# Mutating a nanobody against a predicted HD superfamily hydrolase

The target was a predicted HD superfamily hydrolase from Methanopyri: MESKHLRFLRVLEEVVSDLPERVLRRLCRLHDIRGHRGDTRLEHSLKVAYLCWRLSGKFRVDGKIALESGLLHDIGYGIPRCPLCKLDPGGHCGICHWRTGSELLEEVNVDPAVVRAVRRHMFPYGPPPRTPLDWCVWTSDKLESVLSFLGFRVLPDPVLKRAVSAIYTLS

The starting binder was a nanobody (VHH) of 113 residues: EVQLVESGGGVVQPGGSLRLSCVASRIISDEWLMAWYRQTPGNQRDWLATIQSDGNRMYADSVKGRFTVSRDNAKNTVYLQMNSLRPEDTALYYCRDLLNNYWGQGTLVTVSS

In silico complex, binder last:
């Protein structure tokens, strides 16, 4: 019986293989941005992608699109288009990245359902969730934050490292 | 526990070449992902190149064709070969273990006109 972690890694590789190169380069740049509790923004995004995939059945959404939406939810971090980020780059990306991220993904023609989920993942700092996919992403992001605060690891380190490697397999 | 030590920095004339080395002090894993960055005063670290254990290599557009990343597994060392150096390549160069999030202390490269 294949483990849930091996299945996650296989679906992740499928999602990554279909992403535009510009998006994959942005995912790699998220690894340069520190998040909370020792994670980079890429590591956080991978944990949220895993939770979205695991919860996709409960929300009655496709697992692959749920994984993709979680993976991309923070793609807007570090984009210098937000006036607040120019004034306080470390603190204000946390408020505006839902807008800059959704705009980037829309520009490169990522699936509109994914774009909307990314735009709506920061309620109440941005628009509220409306679809089951939106709620799956929002809930998974909150859940990851709670689990991290409590000291639980969403992904074992070996799985997380393999997931990071999968992002960097772009030629 | 794991330390990355860069070396090979120095002063070089424009058009010259340098080879940087990054030695890991203890850890060998068959799965690794290493990168080179550089930093100029007042700026954030810029990614330059990545090399993965499967042989995959990536380069930033600013250095593509001039810089080459490689690894000697027997010596646990990653190299950055820098050719056709320009004054704007003057920076503090770092290596990083992307899987374990370790940074080296940096090696200075100065390209003087």
């Amino acid at each position: 019986m294949e483990s849930k972690h091996l299945r996650f890694l296989r679906v992740l590789e499928e999602v990554v293989s279909d992403l535009p190169e510009r998006v994959l380069r942005r995912l790699c740049r998220l690894h340069d941005i520190r998040g909370h509790r020792g994670d980079t923004r890429l590591e956080h995004s991978l944990k949220v992608a895993y939770l979205c995939w695991r919860l996709s059945g409960k929300f009655r959404v496709d697992g692959k699109i749920a994984l993709e939406s979680g993976l991309l939810h923070d793609i807007g971090y570090g984009i210098p288009r937000c006036p607040l980020c120019k004034l306080d780059p470390g603190g204000h990306c946390g408020i505006c990245h839902w807008r800059t991220g959704s705009e980037l993904l829309e520009e490169v023609n990522v699936d509109p359902a994914v774009v909307r989920a990314v735009r709506r993942h920061m309620f109440p700092y941005g628009p509220p969730p409306r679809t089951p996919l939106d709620w799956c992403v929002w809930t998974s992001d909150k859940l990851e934050s709670v689990l991290s605060f409590l000291g639980f690891r969403v992904l074992p380190d070996p799985v997380l490292k393999r997931a990071v490697s999968a992002i960097y397999t772009l030629s | 526990e794991v330390q990355l030590v860069e070396s090979g920095g120095g002063v070089v004339q424009p058009g010259g070449s340098l080879r940087l080395s990054c030695v890991a002090s203890r850890i060998i894993s068959d799965e690794w992902l290493m990168a080179w960055y550089r930093q100029t005063p007042g700026n954030q670290r810029d990614w330059l190149a990545t090399i993965q254990s499967d042989g995959n290599r990536m380069y930033a557009d600013s250095v593509k064709g001039r810089f080459t990343v490689s690894r000697d597994n027997a010596k646990n060392t990653v190299y950055l070969q820098m050719n056709s150096l320009r004054p704007e390549d003057t920076a503090l160069y770092y290596c990083r273990d992307l899987l374990n999030n370790y940074w080296g202390q940096g090696t200075l490269v100065t390209v003087s006109s």

Residues are numbered sequentially along each chain, not by an antibody scheme, and all mutations were in the binder. Every structure and outcome here came from computation rather than experiment.

## The site

The nanobody lay against a mostly helical surface. Target residues R29, H31 and D32 met the binder's framework residues W47 and Y37 and, from its third binding loop (CDR3), R96 and L98. More of CDR3 reached target E43, K161 and V164, while all three loops touched target Y168. Each design was made from the best one so far, called the baseline, and compared with it.

## Design 1: W32E

W32, in CDR1, had no stable contact with the target. Introducing W32E decreased the binder's predicted affinity, so the starting sequence remained the baseline. The glutamate found no stable partner either, and the contacts did not explain the loss.

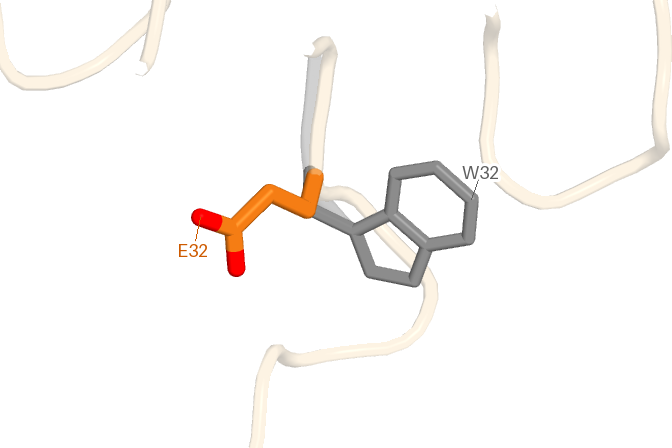
W32E, with the old side chain in gray and the new in orange; target residues, blue in close-ups, are too distant to appear here. Here and below, any dashes link polar atoms that lie close in one sampled model; the discussion ignores those that don't recur across predictions.

## Design 2: L33I, N56Q and R96M

L33 in CDR1 rested against target Y168, and N56 in CDR2 hydrogen-bonded to that tyrosine's backbone. R96 lay against target H31, hydrogen-bonded to its backbone and formed a salt bridge with target D32. The variant was expected to bind far less tightly than the baseline and was dropped.

It could not be placed reliably on the target. Methionine cannot form arginine's salt bridge, which was a plausible cause, although the three effects could not be separated.

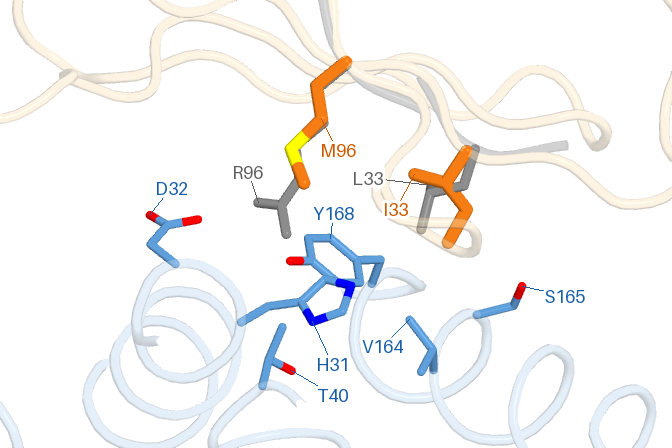
L33I and R96M, overlaid on the earlier pose, with target H31, D32, T40, V164, S165 and Y168.

## Design 3: Y59H and L98P

Y59 in CDR2 only grazed target R25. L98 packed against target H31 and Y168, and its backbone hydrogen-bonded to that histidine. Relative to the baseline, the pair was predicted to bind far worse and was not kept.

No dependable binding geometry emerged. Proline restricts the backbone and lacks an amide hydrogen, so it may have distorted CDR3, but Y59H could also have contributed.

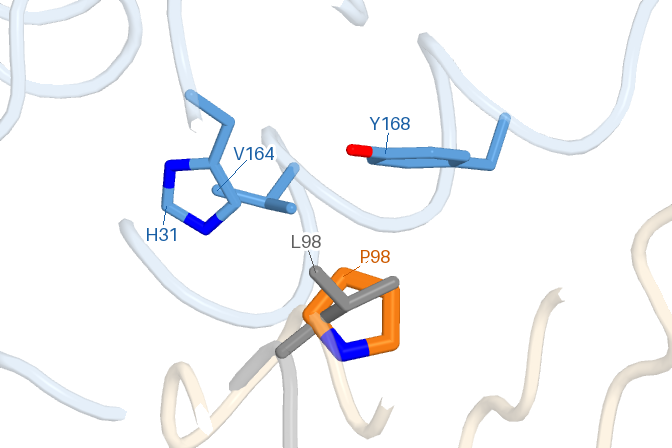
L98P with target H31, V164 and Y168.

## Design 4: E31T, N56R and L98F

The binder's E31, in CDR1, brushed target R162, while N56 bonded to the backbone of target Y168 and L98 touched target H31 and Y168. Introducing these mutations greatly decreased computed affinity, and the baseline stood.

The modelled complex was too uncertain to assign contacts. A rigid phenyl ring may have fitted poorly in the leucine's space, though that change was never tested alone.

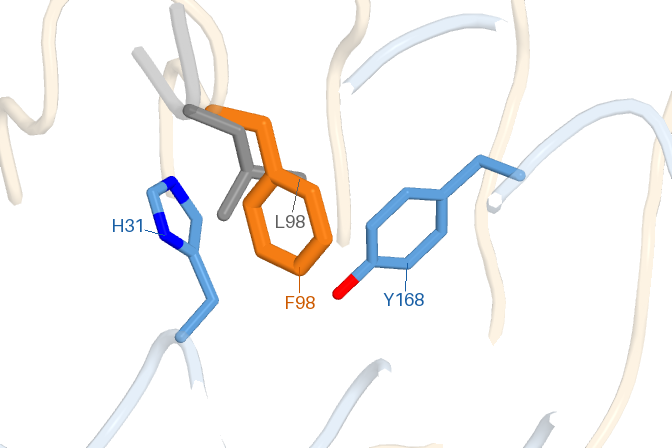
L98F with target H31 and Y168.

## Design 5: E31L, N56K and N101H

Binder E31 had its marginal contact with target R162, and N56 its bond to the backbone of target Y168. N101 in CDR3 hydrogen-bonded to target E43. This variant was expected to bind far more tightly, and it became the baseline.

L31 had no lasting contact, H101 kept the bond to target E43, and K56 hydrogen-bonded to the backbone of target T169 and S171. Binder Q52 gained packing against target Y168 and a bond to its backbone, while binder M58 lost its packing there. Lysine's reach and charged tip may have suited exposed backbone carbonyls at the end of the target helix, but no single mutation could be credited.

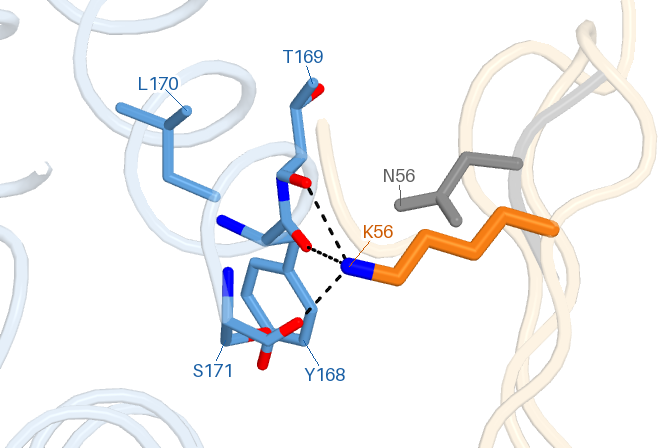
N56K with target Y168, T169, L170 and S171.

## Design 6: L33A

L33 in CDR1 packed against target Y168. Relative to the baseline, L33A was predicted to bind far worse, so leucine stayed.

The variant had no reliable placement. Alanine retains only a methyl group, and this single mutation suggested that the target tyrosine needed a larger nonpolar surface to rest on.

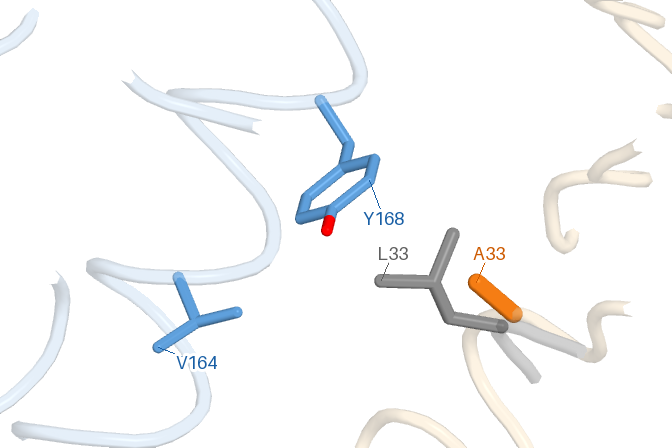
L33A, overlaid on the earlier pose, with target V164 and Y168.

## Design 7: W32E and R57T

In this baseline W32 lightly touched target S165, and R57 in CDR2 had no stable partner on the target. Introducing W32E and R57T increased predicted affinity, and both were carried forward.

E32 still only grazed target S165, T57 made no steady contact, and binder Q52 lost its packing against target Y168. None of this explained the gain. W32E alone had been unfavorable in design 1, but the surrounding sequence had since changed, so the benefit could not simply be assigned to R57T.

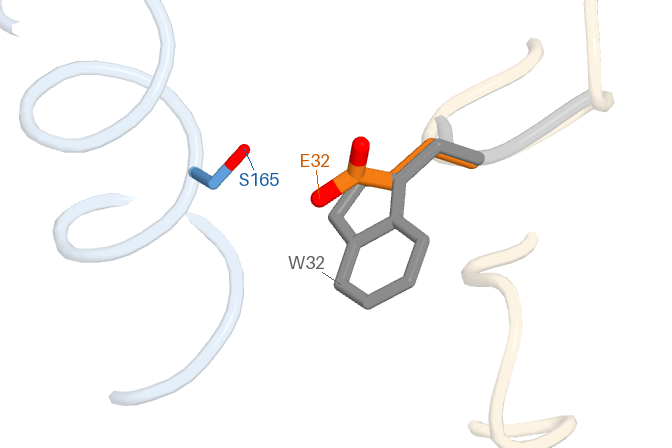
W32E with target S165.

## Design 8: L98M and L99E

These neighboring CDR3 leucines covered different patches: L98 met target H31 and Y168, and L99 met target K161 and V164. The variant was expected to bind far less tightly than the baseline and was set aside.

Its position on the target was unresolved. Glutamate might seem a natural partner for lysine, but valine and the stem of lysine are nonpolar, and placing a charge against them may have been costly. The methionine's share was unknown.

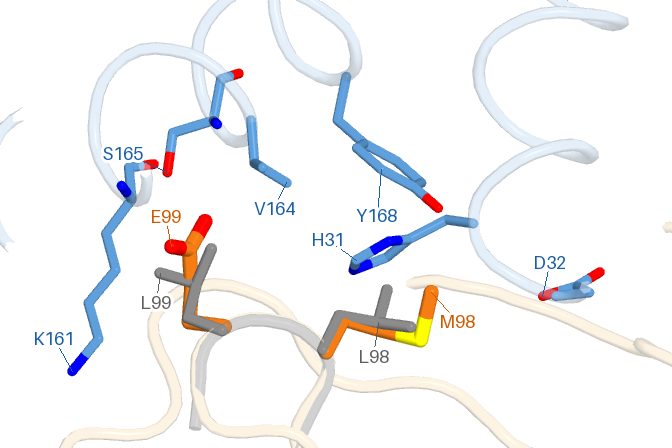
L98M and L99E, overlaid on the earlier pose, with target H31, D32, K161, V164, S165 and Y168.

## Design 9: L99D, N100Y and H101Y

In CDR3, L99 lay against target K161 and V164, N100 hydrogen-bonded to target K161, and H101 to target E43. Relative to the baseline, the triple mutant was predicted to bind far worse and was discarded.

No trustworthy complex was obtained. Aspartate removed a nonpolar side chain, and two bulky tyrosines replaced smaller hydrogen-bonding ones. Any of these could have unsettled the loop.

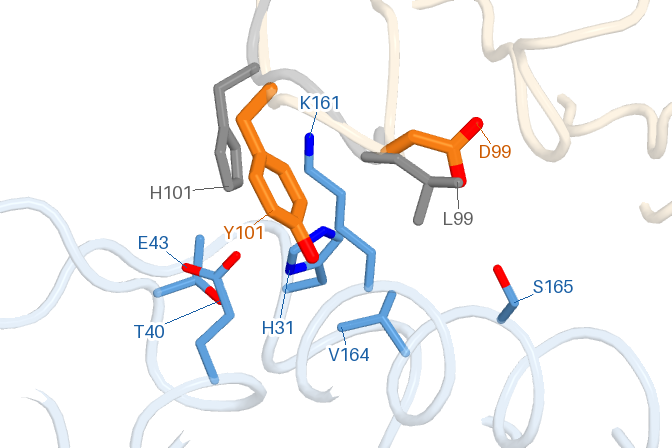
H101Y and L99D, overlaid on the earlier pose, with target H31, T40, E43, K161, V164 and S165.

## Design 10: R96A

R96 hydrogen-bonded to the backbone of target H31 and paired with the charge of target D32. Introducing R96A sharply decreased modelled affinity, and arginine was retained.

The variant lacked a well-defined binding mode. Alanine can make neither side-chain interaction, so this isolated change pointed to the arginine as an anchor.

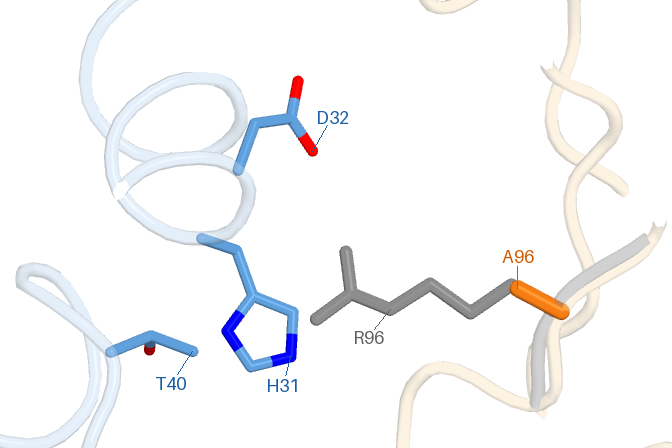
R96A, overlaid on the earlier pose, with target H31, D32 and T40.

## Design 11: Q52S

Q52 in CDR2 hydrogen-bonded to the backbone of target Y168, and both bonded to and packed against target T169. The Q52S variant was expected to bind more tightly, and it became the baseline.

Serine only skimmed target T169, but binder K56 gained packing against that threonine, and binder M58 against target C28. The smaller residue may have let its neighbors settle. Hydrogen bonds also replace bonds to water, so giving them up need not be a net loss.

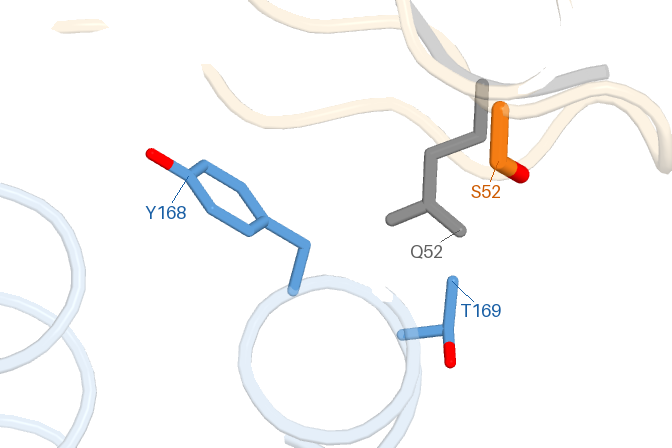
Q52S with target Y168 and T169.

## Design 12: R96F

R96 still linked CDR3 to the backbone of target H31 and the carboxylate of target D32. Relative to the baseline, R96F was predicted to bind far worse and was not adopted.

Its contacts could not be established. Phenylalanine supplied bulk without a charge or side-chain hydrogen-bond donors. Together with R96A, this implied that arginine's polar chemistry mattered beyond its size.

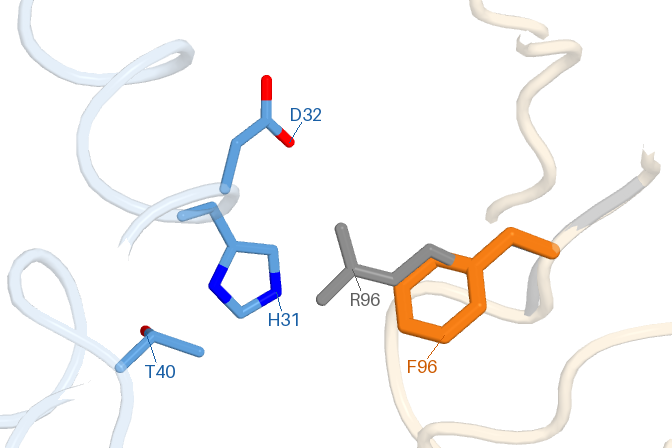
R96F, overlaid on the earlier pose, with target H31, D32 and T40.

## Design 13: T50W, R96Y and L99I

T50 in CDR2 sat against target Y168, R96 engaged target H31 and D32, and L99 covered target K161 and V164. Introducing the three mutations greatly decreased predicted affinity, leaving the baseline unchanged.

No convincing arrangement was found. Given the single mutants at position 96, losing arginine could have sufficed, so little could be concluded about T50W or L99I.

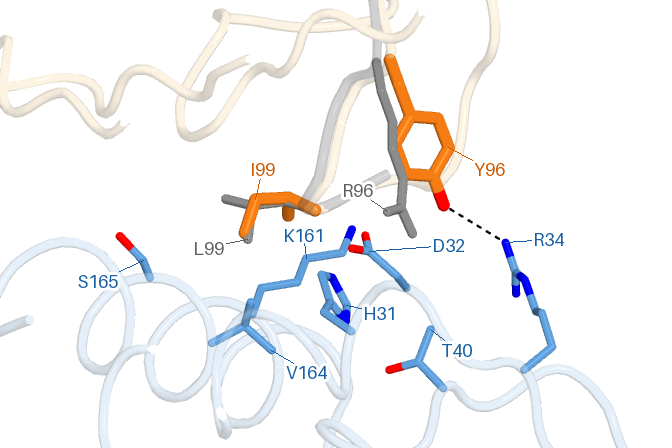
L99I and R96Y with target H31, D32, R34, T40, K161, V164 and S165.

## Design 14: N100Q

N100 in CDR3 hydrogen-bonded to target K161. The N100Q variant was expected to bind less tightly than the baseline, so asparagine stayed.

Glutamine bonded to the same lysine, and the contacts alone did not account for the difference. Its extra methylene may have made the amide harder to hold in position.

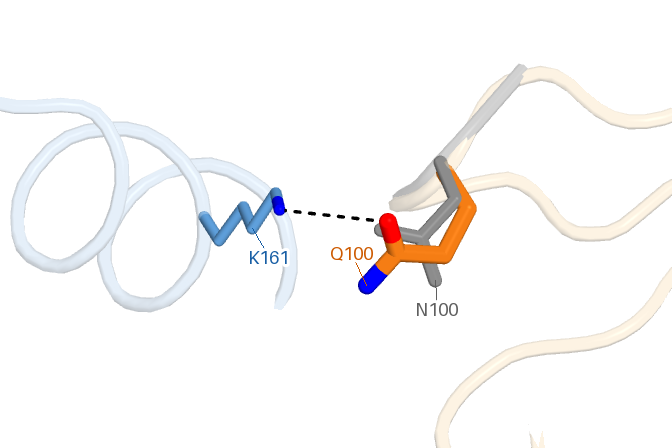
N100Q with target K161.

## Design 15: S52N and K56N

In CDR2, S52 grazed target T169 and K56 packed against it. Relative to the baseline, the double mutant was predicted to bind far worse and was dropped.

N52 made only glancing contact with target Y168 and T169, as did N56 with target T169 and S171. The pair seemingly gave up the lysine's packing without gaining anything firm in return.

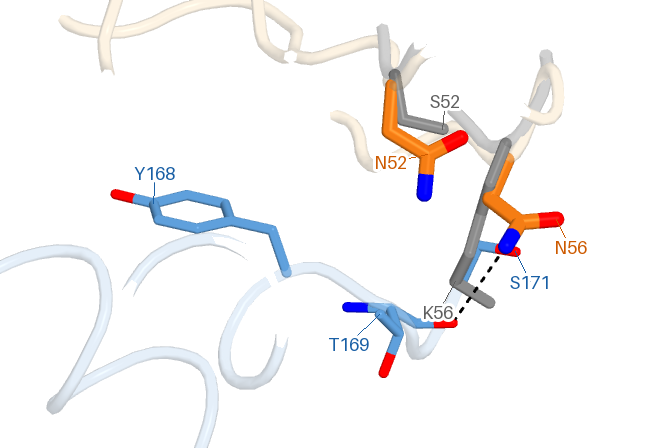
K56N and S52N with target Y168, T169 and S171.

## Design 16: S52K and K56T

Binder S52 and K56 again began beside target T169, the first in light contact and the second packed against it. Introducing S52K and K56T left predicted affinity about unchanged, and the baseline was kept.

K52 hydrogen-bonded to the backbone of target S165 and Y168. T56 packed against target T169, L170 and S171, and binder M58 gained contact with target L170. This appeared to be an alternative way to hold the same helix end, in which more contacts brought no clear advantage.

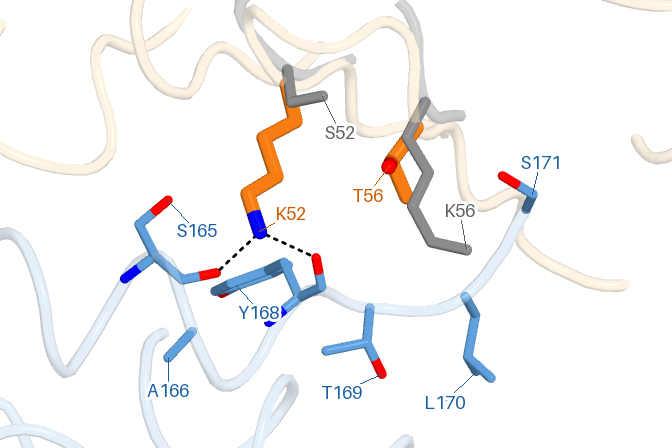
K56T and S52K with target S165, A166, Y168, T169, L170 and S171.

## Design 17: L33N, R96T and L98F

L33 and L98 both touched target Y168, L98 and R96 both bonded to target H31, and R96 paired with target D32. The variant was expected to bind far less tightly than the baseline and was not carried forward.

It could not be positioned with confidence. This agreed with the earlier sensitivity of binder positions 33 and 96, without revealing what L98F contributed.

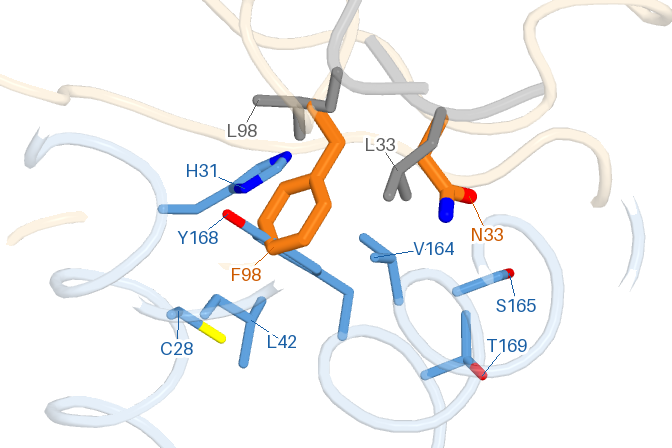
L98F and L33N, overlaid on the earlier pose, with target C28, H31, L42, V164, S165, Y168 and T169.

## The resulting binder

The best overall was design 11: EVQLVESGGGVVQPGGSLRLSCVASRIISDLELMAWYRQTPGNQRDWLATISSDGKTMYADSVKGRFTVSRDNAKNTVYLQMNSLRPEDTALYYCRDLLNHYWGQGTLVTVSS

It carried E31L, W32E, Q52S, N56K, R57T and N101H. Its interface was modelled with confidence, and it was predicted to bind far better than the starting nanobody.

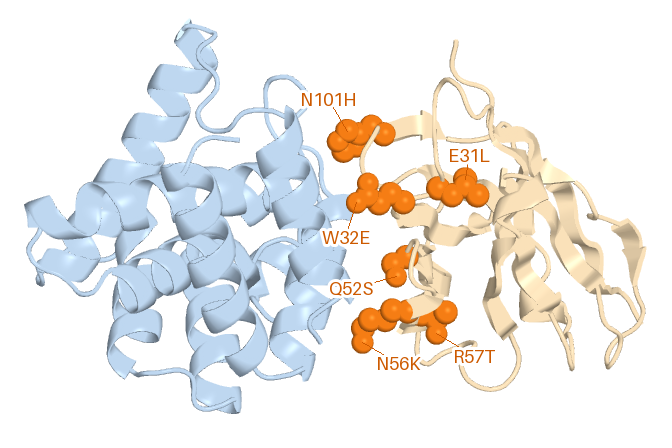
The whole final complex, with the target in pale blue, the binder in pale orange and side chains that differ from the start as orange spheres.

## What this target wants from a binder

The predictions most clearly favored arginine at binder position 96, facing target H31 and D32, and leucine at 33, against target Y168. Single mutations at either carried large penalties. Leucines at binder positions 98 and 99 also appeared preferable, although they were only ever changed alongside other residues. Binder Y37, W47 and D61 met target D32, R29 and R25 respectively in the final model, but were never varied.

Among the binder's polar contacts, the predictions favored asparagine over glutamine at 100, while both asparagine and histidine at 101 reached target E43. In CDR2, positions 52 and 56 were best read as a pair: serine with lysine did about as well as lysine with threonine, and two asparagines did far worse.

The predictions argued against removing the arginine at 96 or cutting back the leucine at 33. More tentatively, they disfavored proline or an aromatic ring at 98 and an acidic side chain at 99, even with a target lysine nearby.